Side-chain swaps in a nanobody against an XRE family regulator

The target, an XRE family transcriptional regulator from Coriobacteriales, or possibly one domain of it: MLQLKRLRKERGMTAREMAAKLGMKADTYGKWEYGVNGMSIENVCAVADVLDVTLDELVGRPVSVSALAERKTYLTNLYERCEDGRRDTLIKTAESFAELDSLRQKGAR

The starting binder, a nanobody: EVQLVESGGGVVQPGGSLRLSCAASGFSFRYYAMYWYRQAAGIERELIATIFRNAKPVYVDSVKGRFTISRDNSENTMYLQMNSLRAEDTGLYYCARTAPGRGGDDYWGQGTLVTVSS

All complexes here are computer models, and the binding outcomes are predictions drawn from them, not measurements. Numbering is sequential along each chain, and residues are the binder's unless marked as the target's.

The site is mostly helical. Around target A20, K21, L22 and G23 sit the binder's Y35, L47, F52 and V58, with F52 also reaching target A46. T50 hydrogen-bonds to the backbone of target K21, and D106 pairs with its charge. On the acidic side, A33 and R53 meet target D49, while K56 forms a salt bridge with target E42.

Trial 1 makes Y35->F + T50->A + G103->V. Y35 and T50 hold target K21, and G103 grazes target E10, R11 and G12. When you put these swaps into the binder, predicted affinity falls sharply. No reliable complex emerges. Alanine cannot make threonine's side-chain hydrogen bond, a plausible cause, though not an isolated one.

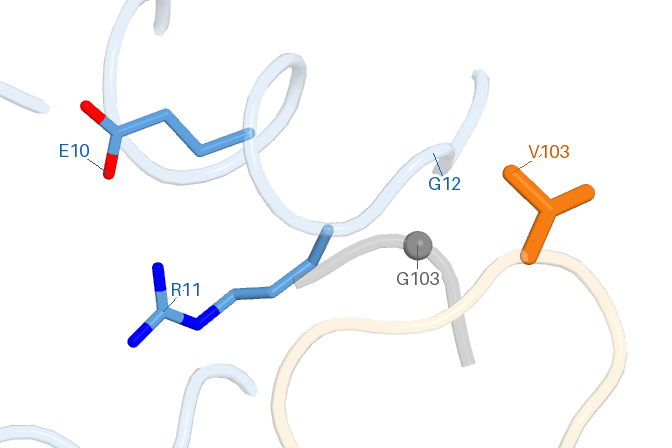
G103->V laid onto the earlier pose, with the old residue gray, the new one orange, and target E10, R11 and G12 blue. Throughout, dashed lines are the polar contacts of just the one model drawn; the description keeps to bonds found in a majority of the models.

Trial 2 tries K56->T + G101->R. K56 pairs with target E42, and G101 brushes target R11. In terms of binding, these swaps presumably leave the binder about on par with the start. T56 loses target E42, while R101 bridges to target E57 but lies against the like-charged target R11. Gains and losses may cancel.

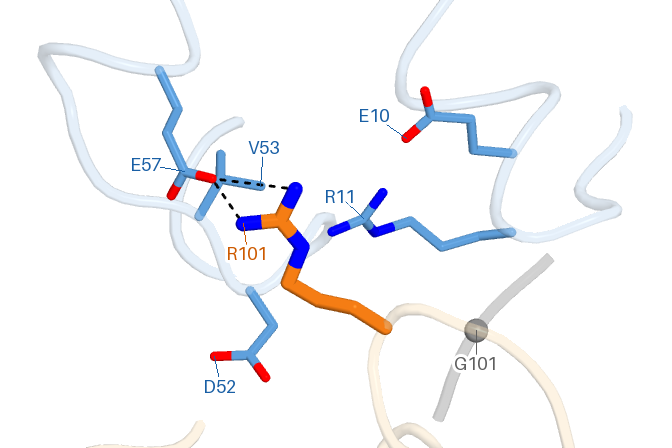
G101->R with target E10, R11, D52, V53 and E57.

Trial 3 is S28->Y + T50->D + V58->Y. S28 has no lasting contact, T50 bonds to target K21, and V58 rests on target L22 and G23. Applied to the starting binder, the set yields a much looser predicted binder with no dependable placement. Aspartate may spoil the backbone bond, or tyrosine may crowd valine's spot.

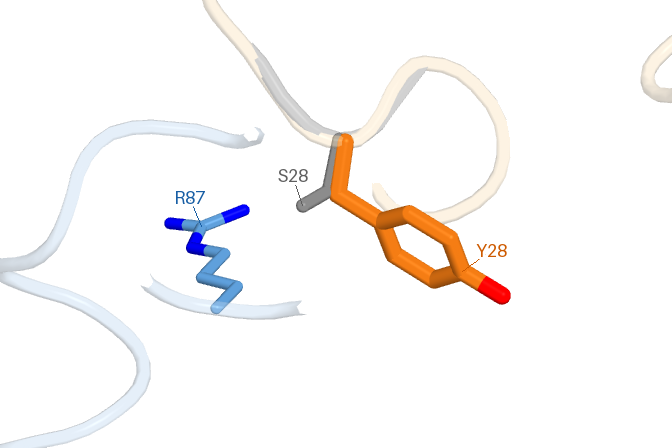
S28->Y laid onto the earlier pose, with target R87.

Trial 4 combines S28->H + A33->R + Y35->F. S28 is free of the target, A33 lies against target D49, and Y35 against target K21. One would expect this variant to bind far more weakly than the start. Its position is uncertain. Arginine beside an aspartate looks attractive, but position 33 may lack the room.

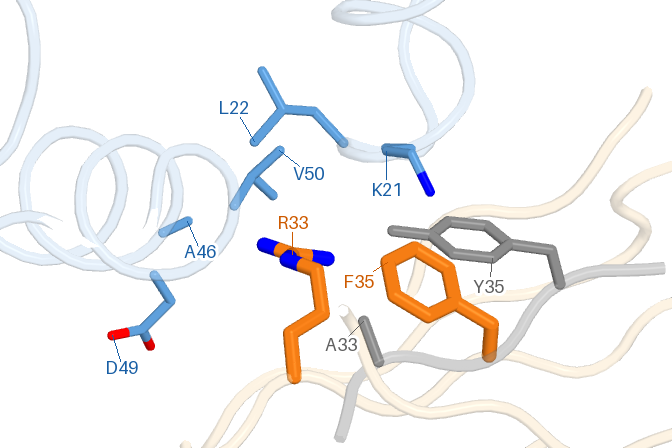
Y35->F + A33->R with target K21, L22, A46, D49 and V50.

Trial 5 makes F52->Y + V58->W + R102->K. F52 and V58 share target L22, and R102 skims target E10. With these swaps in the binder, computed affinity drops steeply. The model finds no convincing fit, perhaps because the patch around target L22 cannot take an added hydroxyl or a bulky ring.

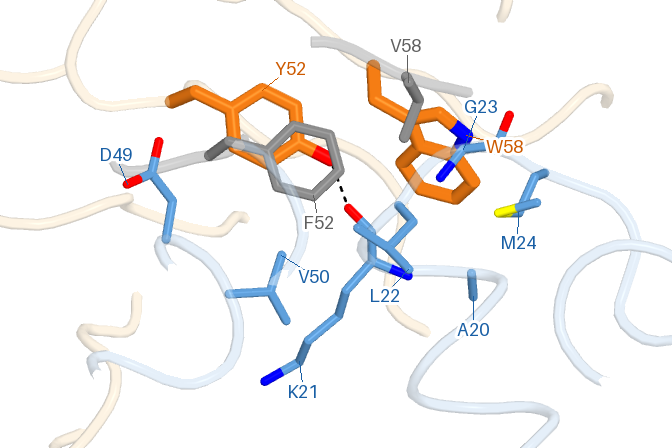
F52->Y + V58->W with target A20, K21, L22, G23, M24, D49 and V50.

Trial 6 tries S28->T + N54->D + T98->N + G103->P. S28 has no partner, while N54 grazes target D49, T98 target D49, V50 and D52, and G103 target E10 to G12. For binding, the set presumably makes the design inferior to the start. Yet N98 hydrogen-bonds to target K21 and the target V50 backbone, and P103 meets target E10 and R11. These gains do not explain the decline, though a new negative charge near target D49 might.

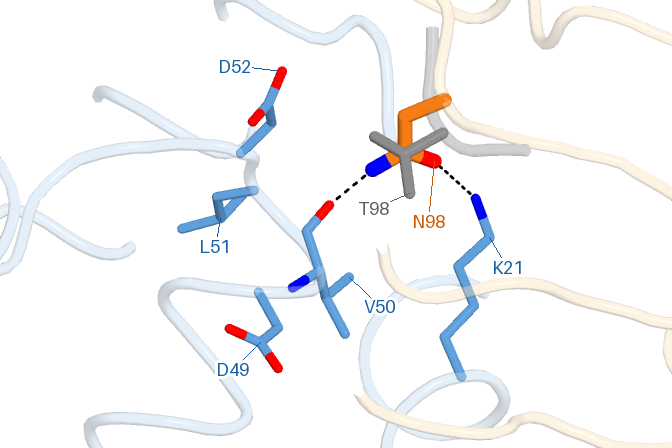
T98->N with target K21, D49, V50, L51 and D52.

Trial 7 is P100->R + G103->P + D105->S, all in the CDR3 loop. Of these, only G103 touches the target, and lightly. The swaps yield a binder predicted to be roughly equivalent to the start. R100 gains a salt bridge and a backbone hydrogen bond with target D52, possibly offset by repulsion from nearby target R11.

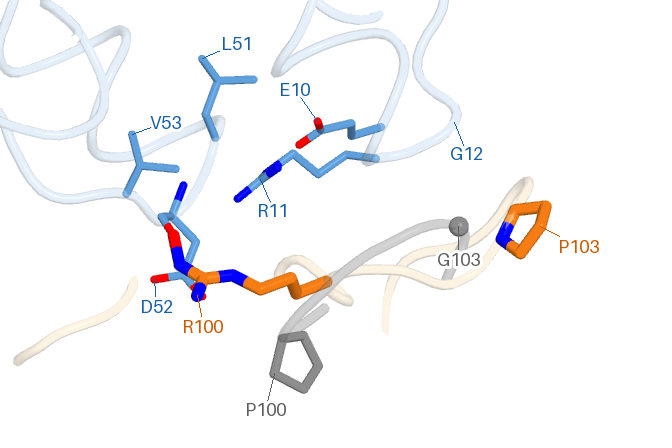
P100->R + G103->P with target E10, R11, G12, L51, D52 and V53.

Trial 8 combines Y32->F + K56->R + P100->R + G103->P. Y32 brushes target D52, K56 pairs with target E42, P100 is free, and G103 skims target E10 to G12. One would expect this variant to bind more tightly than the start, and it becomes the best design so far. F32 and R100 press against target D52, R56 keeps the bridge to target E42, and P103 rests on target G12. R100 now pairs with target D52 without approaching target R11, which may help, but no swap earns sole credit.

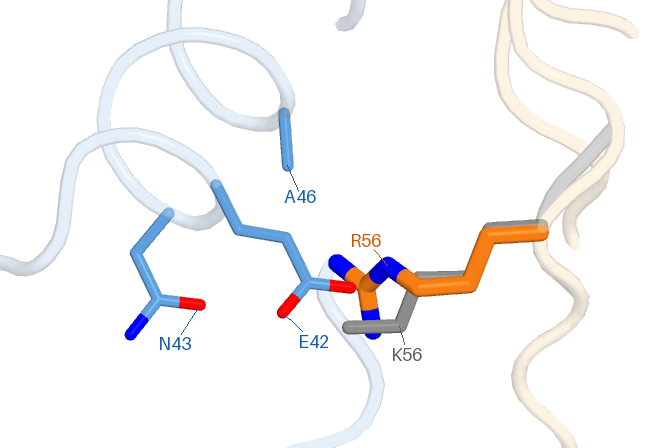
K56->R with target E42, N43 and A46.

Trial 9 makes T98->N + D106->L on this new base. T98 grazes target D49, V50 and D52, and D106 bridges to target K21. When you put both in, predicted affinity holds. N98 bonds to the target V50 backbone, while L106 only brushes target K21. Either the changes balance or that salt bridge matters little.

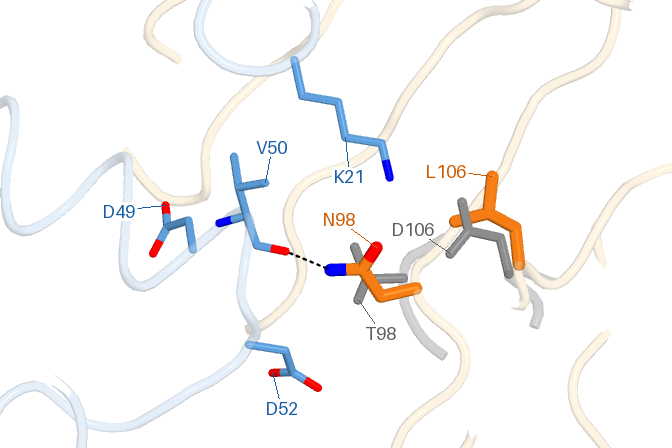
T98->N + D106->L, the old binder laid onto the new pose, with target K21, D49, V50 and D52.

Trial 10 tries T98->N + G101->P + D105->S + D106->E. T98 touches lightly, G101 and D105 lack steady partners, and D106 pairs with target K21. In modelled binding, the result is on par with the best design so far. N98 again finds the target V50 backbone. E106 keeps the bridge but approaches target E17, whose like charge may cancel any benefit.

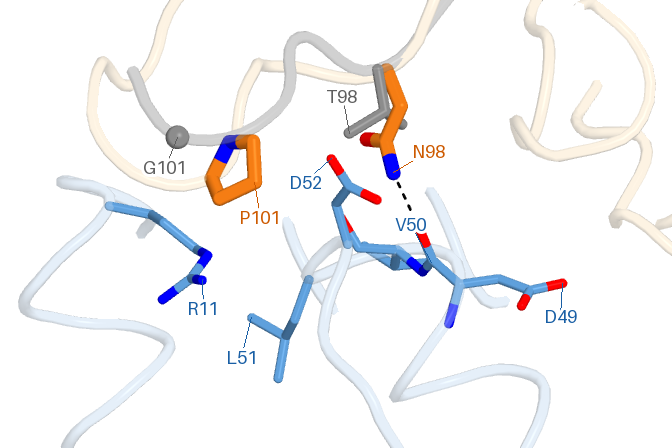
T98->N + G101->P with target R11, D49, V50, L51 and D52.

Trial 11 is A33->I + R56->Y. A33 sits on target D49, and R56 pairs with target E42. These swaps yield a far looser binder in the prediction. I33 reaches target D49 and V50, but Y56 loses contact and the binder shifts, taking F52 off target L22 and costing R53 its packing and backbone bond with target D49. Added bulk, lost charge or both could be responsible.

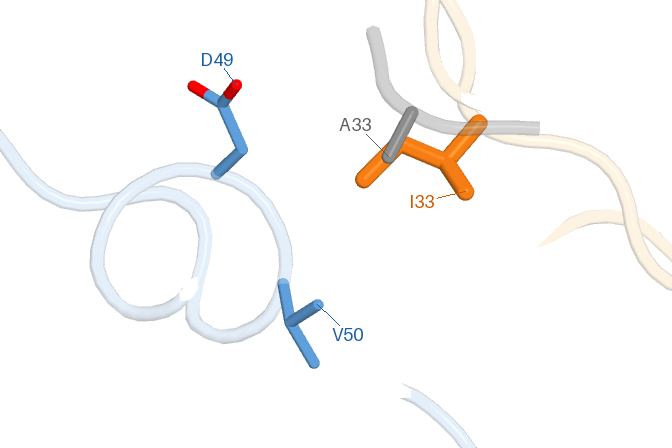
A33->I with target D49 and V50.

Trial 12 combines S28->A + F29->L + D106->L. Only D106 has a steady partner, target K21. One would expect this variant to bind about as tightly as the best design so far. A28 and L29 stay clear, and L106 merely grazes target K21. With nothing replacing it, the salt bridge looks dispensable.

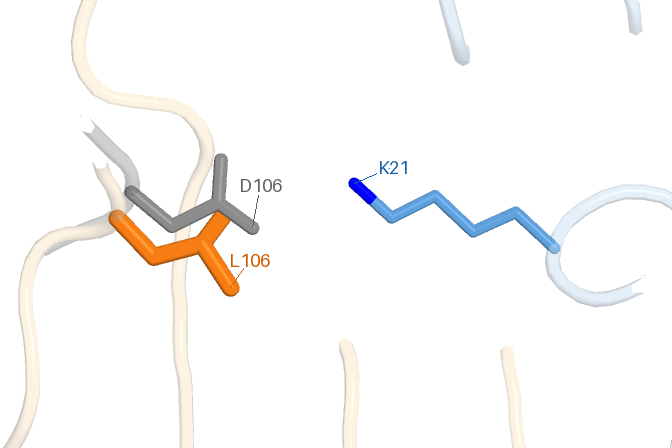
D106->L with target K21.

Trial 13 makes Y31->D + T98->N + D105->S. Y31 and D105 have no lasting contact, and T98 skims target D49, V50 and D52. When you put these in, predicted affinity rises, and all are carried forward. N98 packs against and hydrogen-bonds to target D52, S105 brushes it, and D31 stays free. R100 leaves target D52 for target G12, M13 and E17, while R102 nears target R11. A rearranged CDR3 may underlie the gain, since earlier sets containing N98 and S105 brought none.

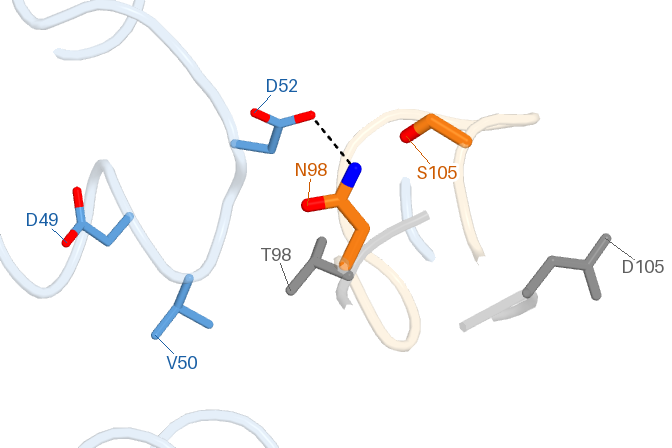
T98->N + D105->S with target D49, V50 and D52.

Trial 14 tries T50->A + R56->Y + G101->Y + R102->T. T50 bonds to target K21, R56 pairs with target E42, G101 touches lightly, and R102 engages target D52 and E57. For binding, the set presumably makes the variant far inferior to the best design so far. No trustworthy complex forms, probably because polar anchors disappear across the site at once.

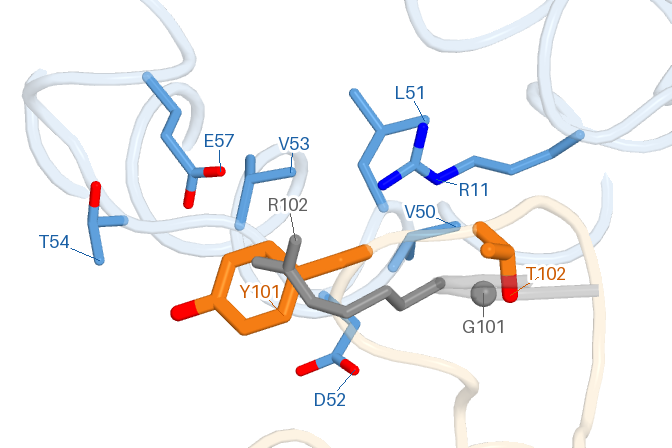
R102->T + G101->Y laid onto the earlier pose, with target R11, V50, L51, D52, V53, T54 and E57.

Trial 15 is R100->E + R102->W + S105->Y. The arginines bridge to target E17 and E57, and S105 grazes target D52. Applied together, the swaps yield a much looser predicted binder whose placement is unresolved. Trading positive charges for an acid and a large ring likely suits these acidic partners poorly.

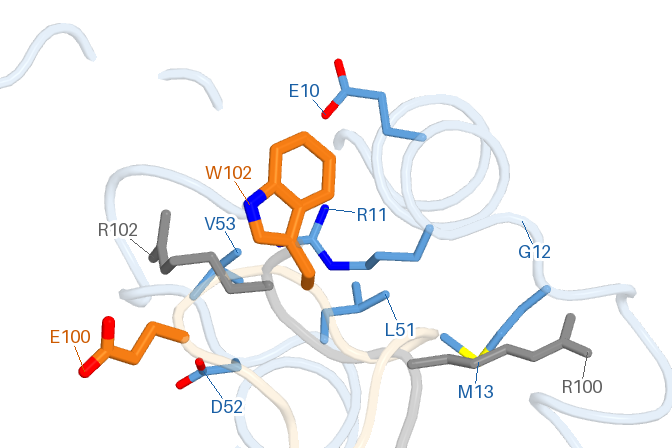
R100->E + R102->W laid onto the earlier pose, with target E10 to M13 and L51 to V53.

Trial 16 combines Y35->M + A99->Y + R100->L. Y35 and the A99 backbone contact target K21, and R100 engages target G12, M13 and E17. One would expect this variant to bind much more weakly than the best design so far. The contacts with target K21 survive, L100 lies against target R11, M13, V50 and L51, and N98 gains bonds to the target backbone, but A33 leaves target D49. Hydrophobic packing may be a poor substitute for arginine's polar contacts.

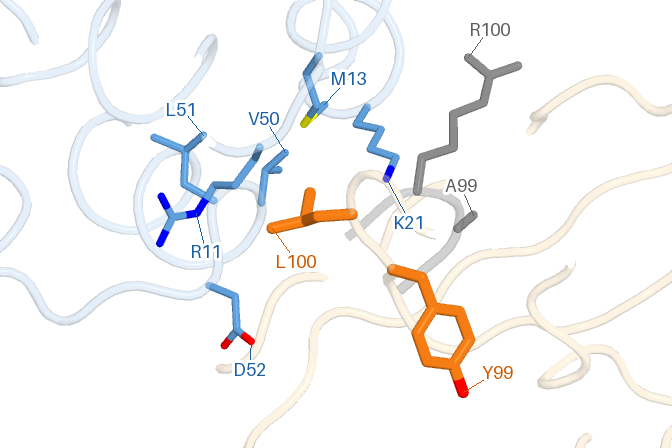
R100->L + A99->Y, the old binder laid onto the new pose, with target R11, M13, K21, V50, L51 and D52.

Trial 17 makes R53->Y + P103->W. R53 rests on target D49 and bonds to it through its own backbone, while P103 skims target E10. With these swaps in, computed affinity falls heavily, and the binder has no clear seat. Aromatic bulk at either position may disturb the fit, and the acidic site may miss arginine's charge.

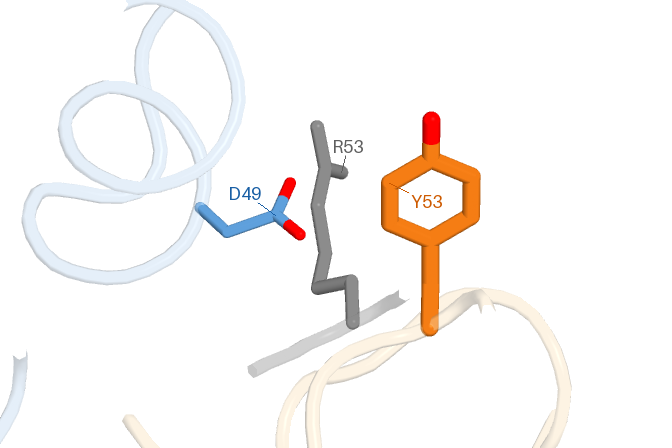
R53->Y with target D49.

Trial 18 tries A33->L + R53->N + N98->Y + P103->K. A33 and R53 contact target D49, N98 holds target D52, and P103 brushes target E10. In predicted binding, the variant is far inferior to the best design so far. No reliable arrangement appears. Crowding near target D49 would fit the other enlargements of A33, though none was tested alone.

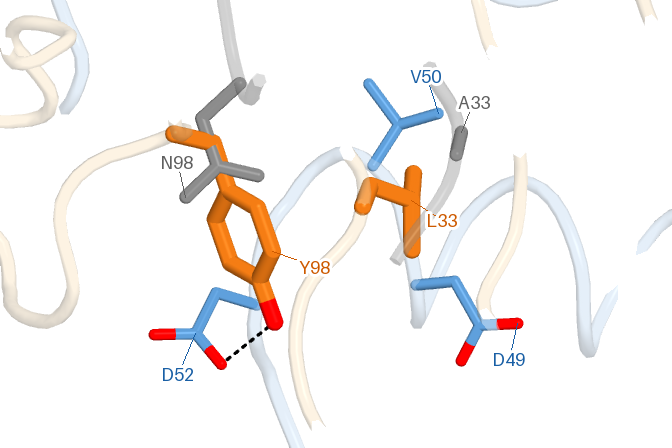
N98->Y + A33->L with target D49, V50 and D52.

Trial 19 is G101->D + D106->L. G101 grazes target R11 and V50 to D52, and D106 by now has no steady partner. The pair yields a tighter predicted binder and is kept. D101 makes no lasting contact and L106 only skims target K21, but the binder shifts. N98 bonds to the backbone of target D49 and V50, R100 returns to target D52, and R102 moves away from target R11. The benefit therefore seems indirect.

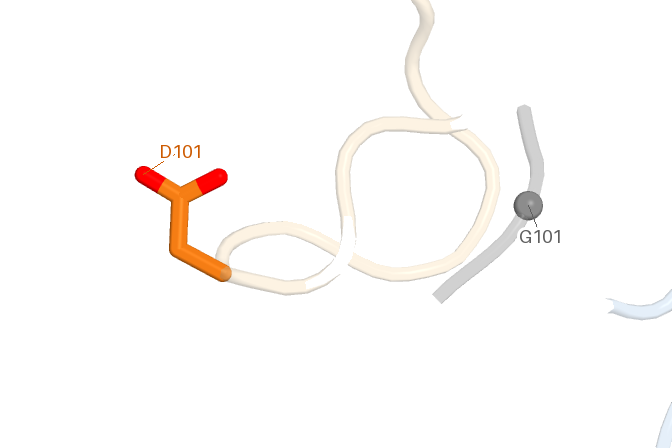
G101->D, the old binder laid onto the new pose, with no target residue near enough to draw.

The best design overall comes from trial 19 and carries Y31->D + Y32->F + K56->R + T98->N + P100->R + G101->D + G103->P + D105->S + D106->L. It is predicted to bind far better than the start, with a confidently modelled interface.

Its sequence: EVQLVESGGGVVQPGGSLRLSCAASGFSFRDFAMYWYRQAAGIERELIATIFRNARPVYVDSVKGRFTISRDNSENTMYLQMNSLRAEDTGLYYCARNARDRPGSLYWGQGTLVTVSS

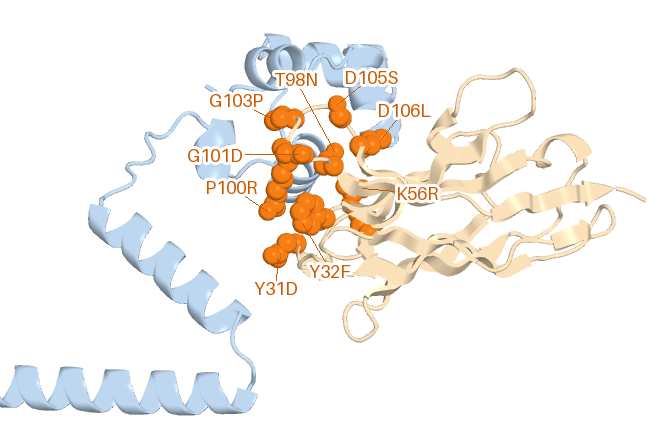
The whole final complex, target pale blue and binder pale orange, with side chains that differ from the start as orange spheres.

For this target, the predictions favor preserving the original core: Y35 and L47 against target K21, a hydrogen-bonding T50 at its backbone, and hydrophobic F52 and V58 on target L22. On the acidic side, they favor a small A33 and a long, positive R53 at target D49, and a positive residue at 56 facing target E42. In CDR3, they favor N98 bonding to the backbone of target D49 and V50, R100 pairing with target D52, and P103 against target R11, although these help only in certain combinations. Position 106 needs no salt bridge.

The predictions disfavor sets that enlarge 33, 52 or 58, replace T50, or trade the interface arginines for aromatic, hydrophobic or acidic side chains, and they hint that positive charge is best kept away from target R11. Because every trial changes several residues, each of these preferences remains an inference.